The target is the divalent-cation tolerance protein CutA from Kordiimonadales.

Target sequence: MQDEDIVQIYMTTDSEDVAIHIATTLVNERLIACANLTSGTRSIYRWDGAIRLDREITIIMKTVKSSAEAAVARANELHTYEVPCIVTLDVTGGHAEYLKWVREQTVPVAVGS

Starting nanobody, numbered sequentially along the chain: QVQLVESGGGLVQAGGSLRLSCAASGSTDRIRVMGWYRQAPGKQRELVAVINRYGDTIYADSVEGRSTISSDNAKNTVYLQLSSLKPEDTAVYYCNAGGRRYSLSEDGRSYWGQGTQVTVSS

In silico complex, binder last:
Amino acid sequence: MQDEDIVQIYMTTDSEDVAIHIATTLVNERLIACANLTSGTRSIYRWDGAIRLDREITIIMKTVKSSAEAAVARANELHTYEVPCIVTLDVTGGHAEYLKWVREQTVPVAVGS
Amino acid sequence: QVQLVESGGGLVQAGGSLRLSCAASGSTDRIRVMGWYRQAPGKQRELVAVINRYGDTIYADSVEGRSTISSDNAKNTVYLQLSSLKPEDTAVYYCNAGGRRYSLSEDGRSYWGQGTQVTVSS
Repeated sequence: MQDEDIVQIYMTTDSEDVAIHIATTLVNERLIACANLTSGTRSIYRWDGAIRLDREITIIMKTVKSSAEAAVARANELHTYEVPCIVTLDVTGGHAEYLKWVREQTVPVAVGS
Repeated sequence: QVQLVESGGGLVQAGGSLRLSCAASGSTDRIRVMGWYRQAPGKQRELVAVINRYGDTIYADSVEGRSTISSDNAKNTVYLQLSSLKPEDTAVYYCNAGGRRYSLSEDGRSYWGQGTQVTVSS
């Protein structure tokens, strides 16, 4: 996978407020191009010997491969869980102008400007 | 800390009904999910039913259609209504409560009651 290839970052959070804070921060820092937030996610998982059933916010973010590690690390810093779901998925293709836009939005701003 | 106290167990004839209760006390503001498990002699503990603070529920196949889990959030109490009881429902029934999602601290741990015996005779 090349550095300019697009990746999707899938994340879940405790609340919409946390999701908006993380997404806004990462967009402002140009670590991601955009985020899509979805409410109503039902979460089923085993934790500490029991089945847990809860509701979460799902966040889908787009960035370039070269920024993905930094975006994940930054999302983790801002996250409220100790073991958050933050995973990357390869984007193998898509609308050319959209993918170009993602690359443009994740170009770092020069330090000291 | 969360403490869980089960009640409502006992001896019942096959075809009968029981209502189990589990009252939570202590740091109950952290509880996000409660449920019931059961363990028969020589078997592993198995899920019976789960309910969260939104009213979402899961039932094990073995009790589907014969059980109802409900909650009284004002009392921090969950109930399990069992009906059409069979001898194979004989077990110790345990209440469980879970806290914060994906937390390694005490806020995220599971809490268990001491259990209440349900015995179904033929």

All structures and binding outcomes here come from computation, and none from experiment.

The first variant changes R to N at position 101 in CDR3. Once it is adopted, the binder is predicted to bind more tightly. R101 forms a salt bridge with target D54 and reaches the backbone of target D14 and R55. N101 instead hydrogen-bonds to target D14, Y45 and D54, while binder R32 gains a salt bridge to D14. A short amide appears to suit this polar patch better than a long cation. The variant becomes the parent, the design on which further mutations are made.

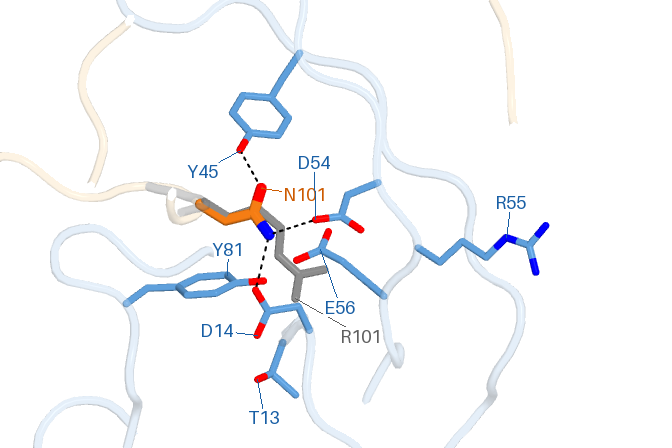
R to N at position 101 near target D14, Y45, D54 and Y81, with the old side chain gray, the new one orange and target residues blue. Dashes in these pictures mark polar contacts in a single prediction; the text goes by what most predictions agree on, which may be fewer bonds.

The next variant combines D to F at position 29, Y to D at 54 and N to P at 101. Its predicted affinity declines. Position 29 makes no stable contact, and either residue at 54 rests against target R55. Proline cannot supply the hydrogen bonds of N101, and binder R32 loses its salt bridge to target D54. These losses are plausible causes, and the parent is kept.

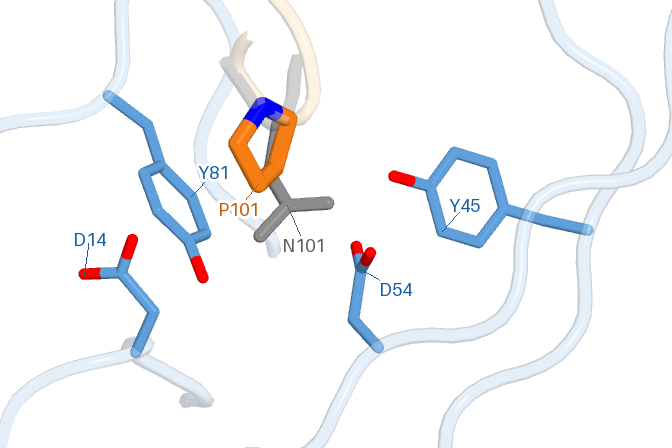
N to P at position 101, with target D14, Y45, D54 and Y81.

With R to E at position 32, Y to F at 54 and S to L at 110, the modelled interaction loses much of its strength. No reliable pose emerges, so explanations rest on the parent. Glutamate at 32 would face the like charges of target D14 and D54, and leucine lacks the hydroxyl that S110 uses near target D48 and R52. The variant is dropped.

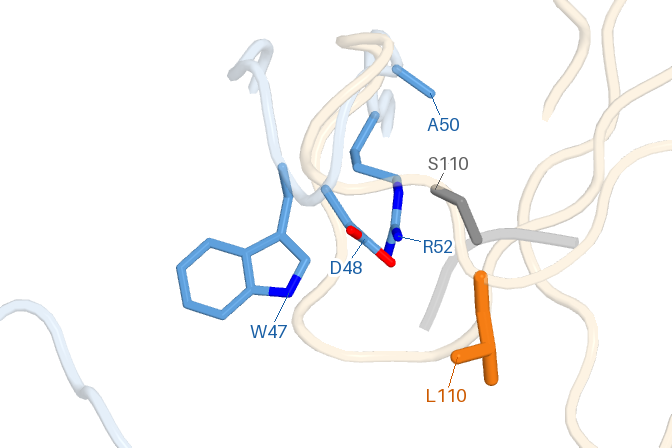
S to L at position 110, overlaid on the parent's pose, with target W47, D48, A50 and R52.

Taken together, N to I at position 96 and L to R at 104 are predicted to favor binding. N96 only grazes target A50, whereas I96 settles against it, a suitable pairing of nonpolar side chains. R104 gives up leucine's contacts with target W47 and V83 to lie along acidic E82, keeping the backbone hydrogen bond there. Binder G99 also gains a backbone bond to target R52. Neither mutation is isolated, and both are carried forward.

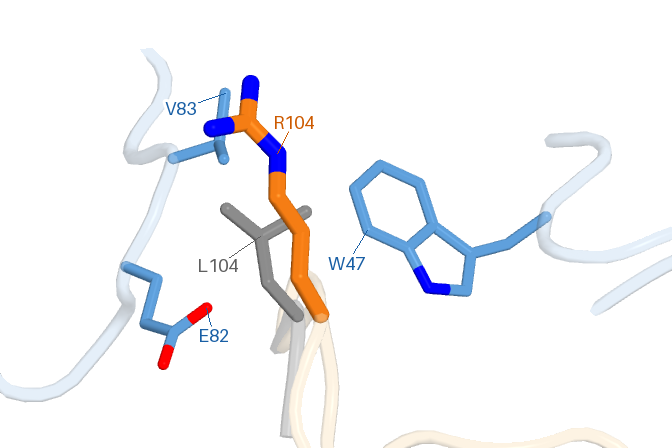
L to R at position 104, with target W47, E82 and V83.

When V to I at position 50, G to H at 98 and S to T at 105 are introduced, the binder is expected to bind far more loosely. Residue 50 in CDR2 shifts from target L53 to I51, and residue 105 still only brushes target E82. H98 hydrogen-bonds to target R52, but binder V33 and G99 lose that residue and I96 leaves target A50. The added bulk may displace neighboring contacts. The parent is unchanged.

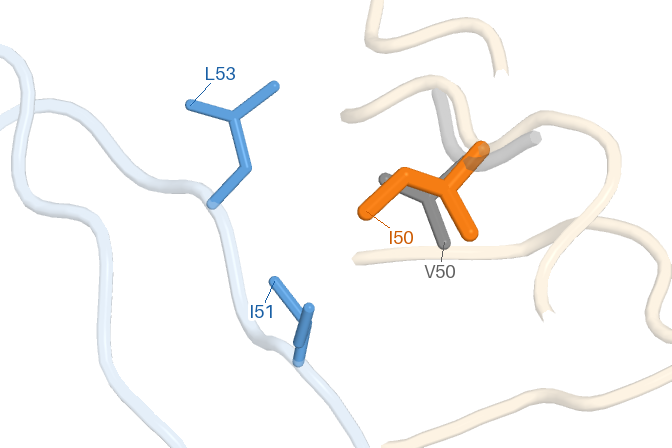
V to I at position 50, with target I51 and L53.

For the variant with S to G at both positions 103 and 110, computed affinity declines sharply. G103 loses the backbone bond to target W47. G110 keeps a backbone bond to target D48 but loses serine's bonds to target R52 and the W47–D48 backbone. Glycine removes the hydroxyls and may also loosen CDR3. Neither mutation is retained.

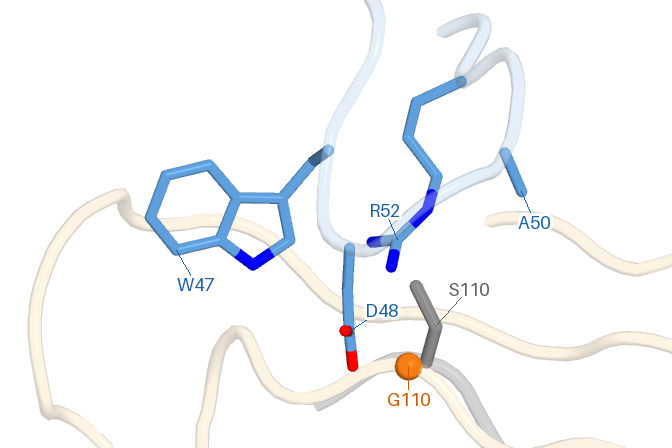
S to G at position 110, with target W47, D48, A50 and R52.

The variant carrying Y to H at position 54, Y to S at 102 and G to R at 108 forms a much weaker predicted interaction than the parent. H54 preserves contact with target R55, and R108 adds a salt bridge to target E82. However, Y102 lies among target Y45, W47, Y81 and V83 and pairs with the E82–V83 backbone, whereas S102 hardly reaches the surface. Binder N101 also loses its original hydrogen bonds. The new salt bridge seems unable to offset an emptied aromatic pocket, and the parent stands.

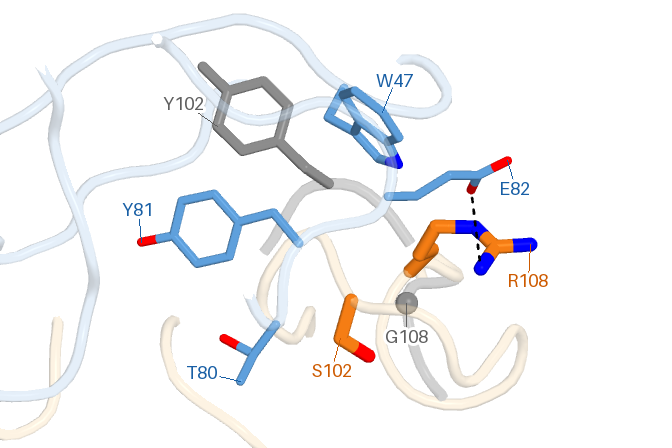
Y to S at position 102 and G to R at 108, with the parent overlaid on the new pose and target W47, T80, Y81 and E82 drawn.

As a pair, G to E at position 98 and R to H at 104 appear to strongly disfavor predicted binding. The variant cannot be placed with confidence. In the parent, G98 lies at the edge of target R52 and R104 contacts target E82. Crowding at 98 or loss of charge at 104 could contribute. Both mutations are discarded.

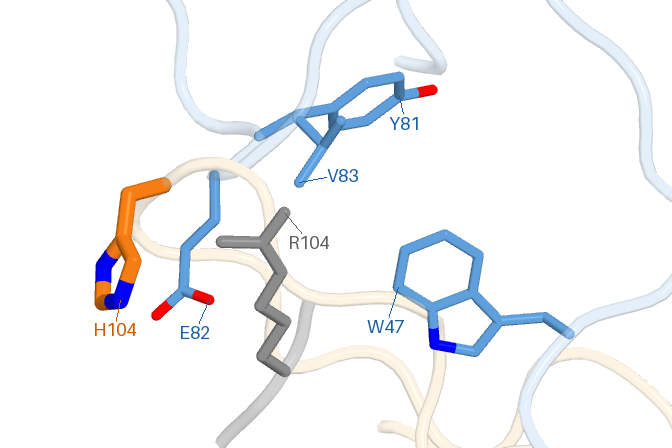
R to H at position 104, overlaid on the parent's pose, with target W47, Y81, E82 and V83.

Once Y to R at position 102, S to M at 103 and D to E at 107 are adopted, the binder is predicted to bind more tightly. R102 retains tyrosine's pocket contacts and backbone pairing, and its cationic group could interact favorably with the surrounding aromatic rings. M103 keeps the backbone bond to target W47 and extends across target Y81 and E82. Position 107 has no stable contact before or after. This variant becomes the parent.

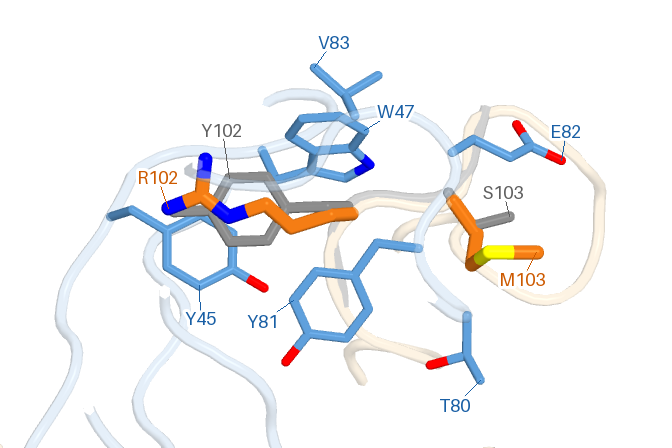
Y to R at position 102 and S to M at 103, with target Y45, W47, Y81, E82 and V83.

For S to G at position 110 alone, predicted affinity falls steeply. Of this position's contacts, only the backbone bond to target D48 survives. Further away, binder I96 leaves target A50 and binder D56 loses its salt bridge to target R42. The serine hydroxyl probably fastens this end of CDR3 to the target, and S110 stays.

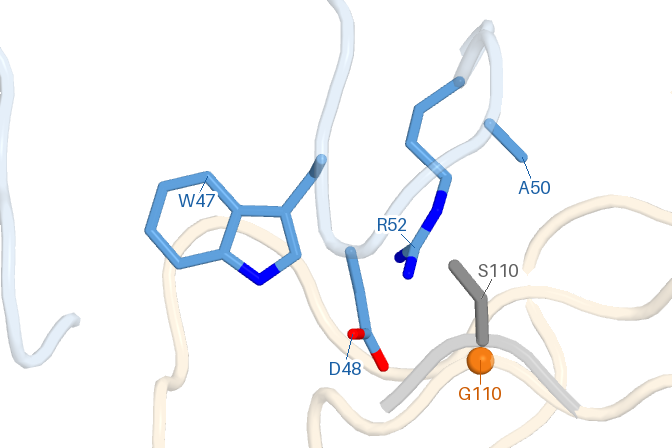
S to G at position 110, with target W47, D48, A50 and R52.

The modelled interaction of the variant with R to T at position 109 loses considerable strength. R109 bonds to target R52 through its backbone, while T109 only skims target D48 and R52. The salt bridge from binder D56 to target R42 is also lost. A branched residue may alter the loop's shape here, and the mutation is not kept.

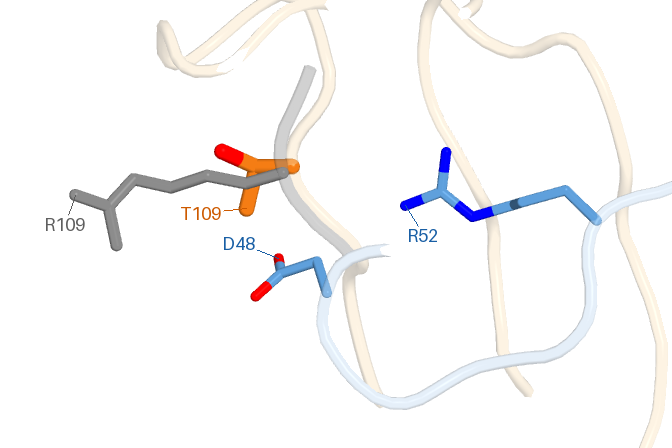
R to T at position 109, with target D48 and R52.

Taken on its own, reverting R to Y at position 102 is predicted to disfavor binding strongly. Tyrosine still meets target Y45, W47 and Y81, but loses V83 and the backbone pairing with E82 and V83. Binder R32 and N101 both lose their bonds to target D14. Because Y102 makes that pairing in earlier parents with S103 and D107, the preference for arginine may depend on its neighbors. R102 is retained.

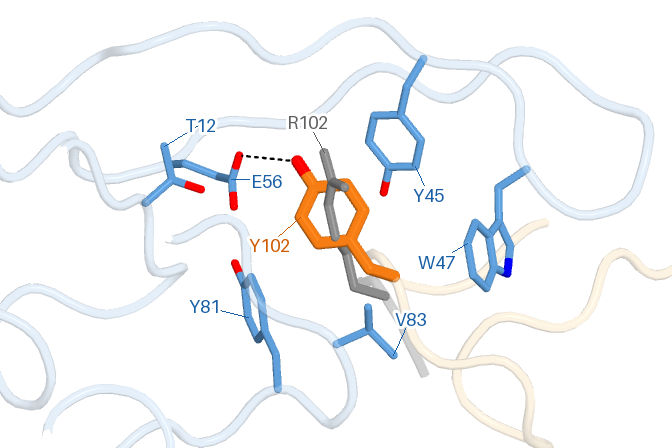
R to Y at position 102, with target Y45, W47, Y81 and V83.

With I to L at position 58, N to H at 101 and M to S at 103, the binder is expected to bind much more loosely. L58 loses the snug nonpolar contact of I58 with target I44 and L53. H101 hydrogen-bonds to target Y45 but not to D14 or D54, and S103 gives up methionine's contact with target Y81 and E82. Any of these losses could matter, and the parent remains.

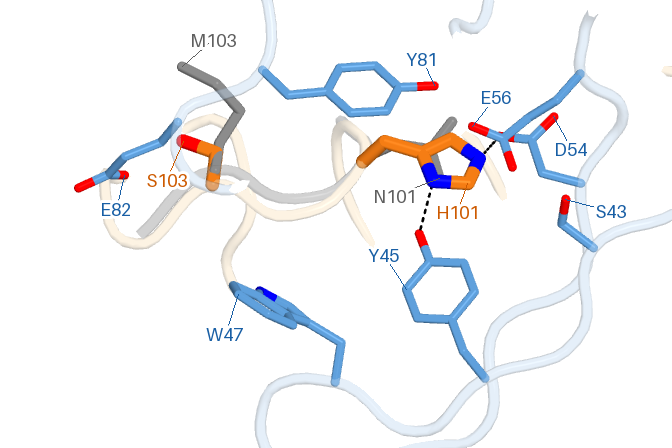
N to H at position 101 and M to S at 103, with target Y45, W47, D54, Y81 and E82.

For D to E at position 56 in CDR2, computed affinity declines. Glutamate keeps the salt bridges to target R42 and R55, but both it and binder V50 lose contact with target L53. Charge alone thus seems insufficient, and the shorter aspartate may let CDR2 sit closer. D56 is kept.

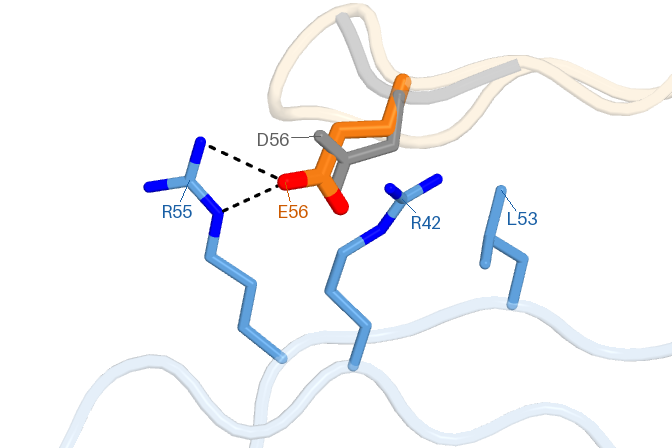
D to E at position 56, with target R42, L53 and R55.

The variant with G to W at position 98 and R to L at 102 is predicted to interact far more weakly than the parent. It yields no dependable pose. Tryptophan may crowd target R52, as other replacements of G98 might, and leucine brings neither a charge nor a ring to the aromatic pocket. The effects cannot be separated, and the variant is dropped.

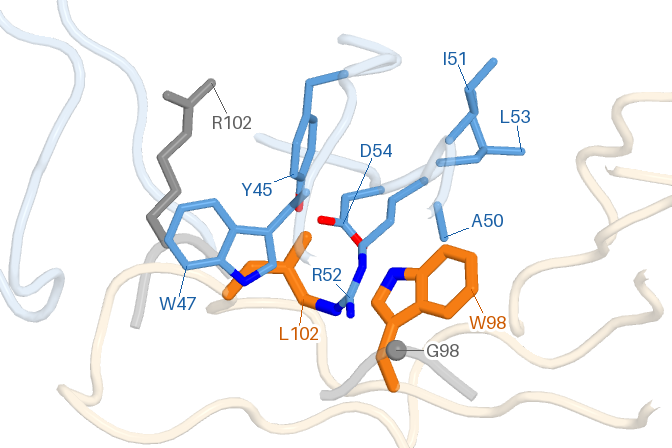
R to L at position 102 and G to W at 98, with target Y45, W47, R52 and L53.

Together, V to I at position 33, R to A at 104 and S to D at 105 appear to strongly disfavor modelled binding. I33 in CDR1 keeps target R52 and adds L53, but binder V50 loses L53. A104 retains the backbone bond to target E82 while losing V83. D105 brings a negative charge close to E82 just as the neighboring positive charge is removed, which probably causes repulsion. The parent is kept.

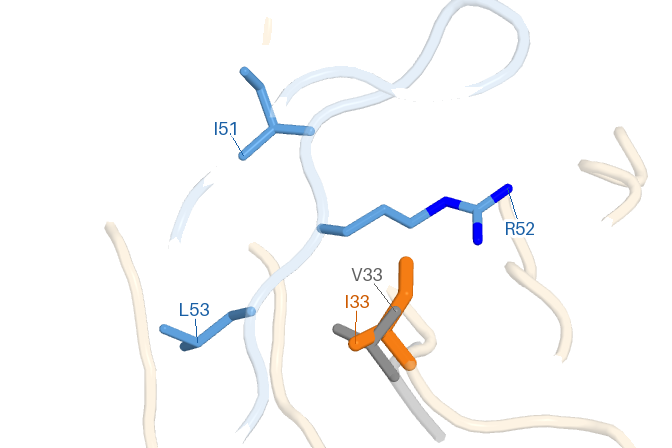
V to I at position 33, with target I51, R52 and L53.

When V to S at position 33, Y to F at 54 and N to P at 101 are introduced, the binder is predicted to bind far more loosely. S33 has only marginal contact with target R52, while F54 still lies against target R55. Proline again removes the hydrogen bonds of N101, and binder R32 again loses its salt bridge to target D54. The repetition implicates proline without isolating it. None of these mutations is carried forward.

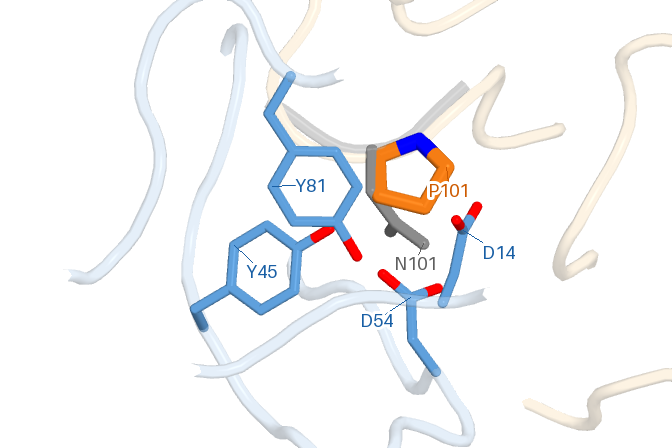
N to P at position 101, with target D14, Y45, D54 and Y81.

For D to S at position 56, predicted affinity drops sharply. No trustworthy pose is obtained. Neutral serine cannot replace the salt bridges of D56 to target R42 and R55, which suggests that this charge pairing anchors CDR2. The parent is retained.

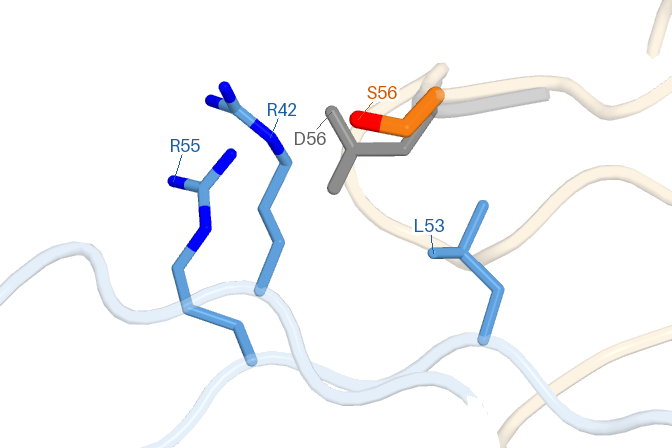
D to S at position 56, with target R42, L53 and R55.

The best design carries N to I at position 96, R to N at 101, Y to R at 102, S to M at 103, L to R at 104 and D to E at 107. It is predicted to bind far more strongly than the starting nanobody, with a confidently modelled interface.

Final sequence: QVQLVESGGGLVQAGGSLRLSCAASGSTDRIRVMGWYRQAPGKQRELVAVINRYGDTIYADSVEGRSTISSDNAKNTVYLQLSSLKPEDTAVYYCIAGGRNRMRSEEGRSYWGQGTQVTVSS

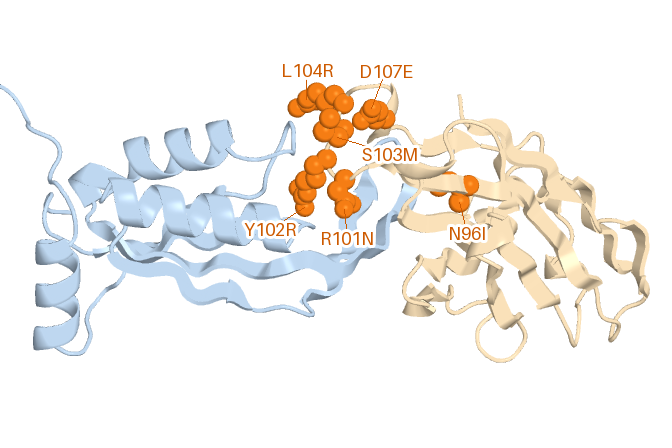
The final complex, with the target pale blue, the binder pale orange and side chains that differ from the start as orange spheres.

Against this target, the predictions favor a CDR3 that combines backbone pairing with closely fitted side chains. Position 101 prefers a short amide for target D14, Y45 and D54, supported by cationic binder R32. Position 102 needs a large residue among target Y45, W47, Y81 and V83, with arginine preferred in the final loop. S110 supplies a hydroxyl near target D48 and R52, and R109 supports a backbone bond to R52. In CDR2, the predictions favor a short acid at 56 between target R42 and R55. Nonpolar binder V50 and I58 cover target L53, while framework Y37 and W112 meet target A50. Binder I96, M103 and R104 also fit well, although each is gained only in combination.

The predictions disfavor glycine at 110, threonine at 109, and either lengthening or neutralizing D56. Evidence from combined mutations also argues against proline at 101, a side chain at 98, a small residue at 102, and acidic residues facing target D14, D54 or E82. A new contact is not expected to help much if established ones are lost with it.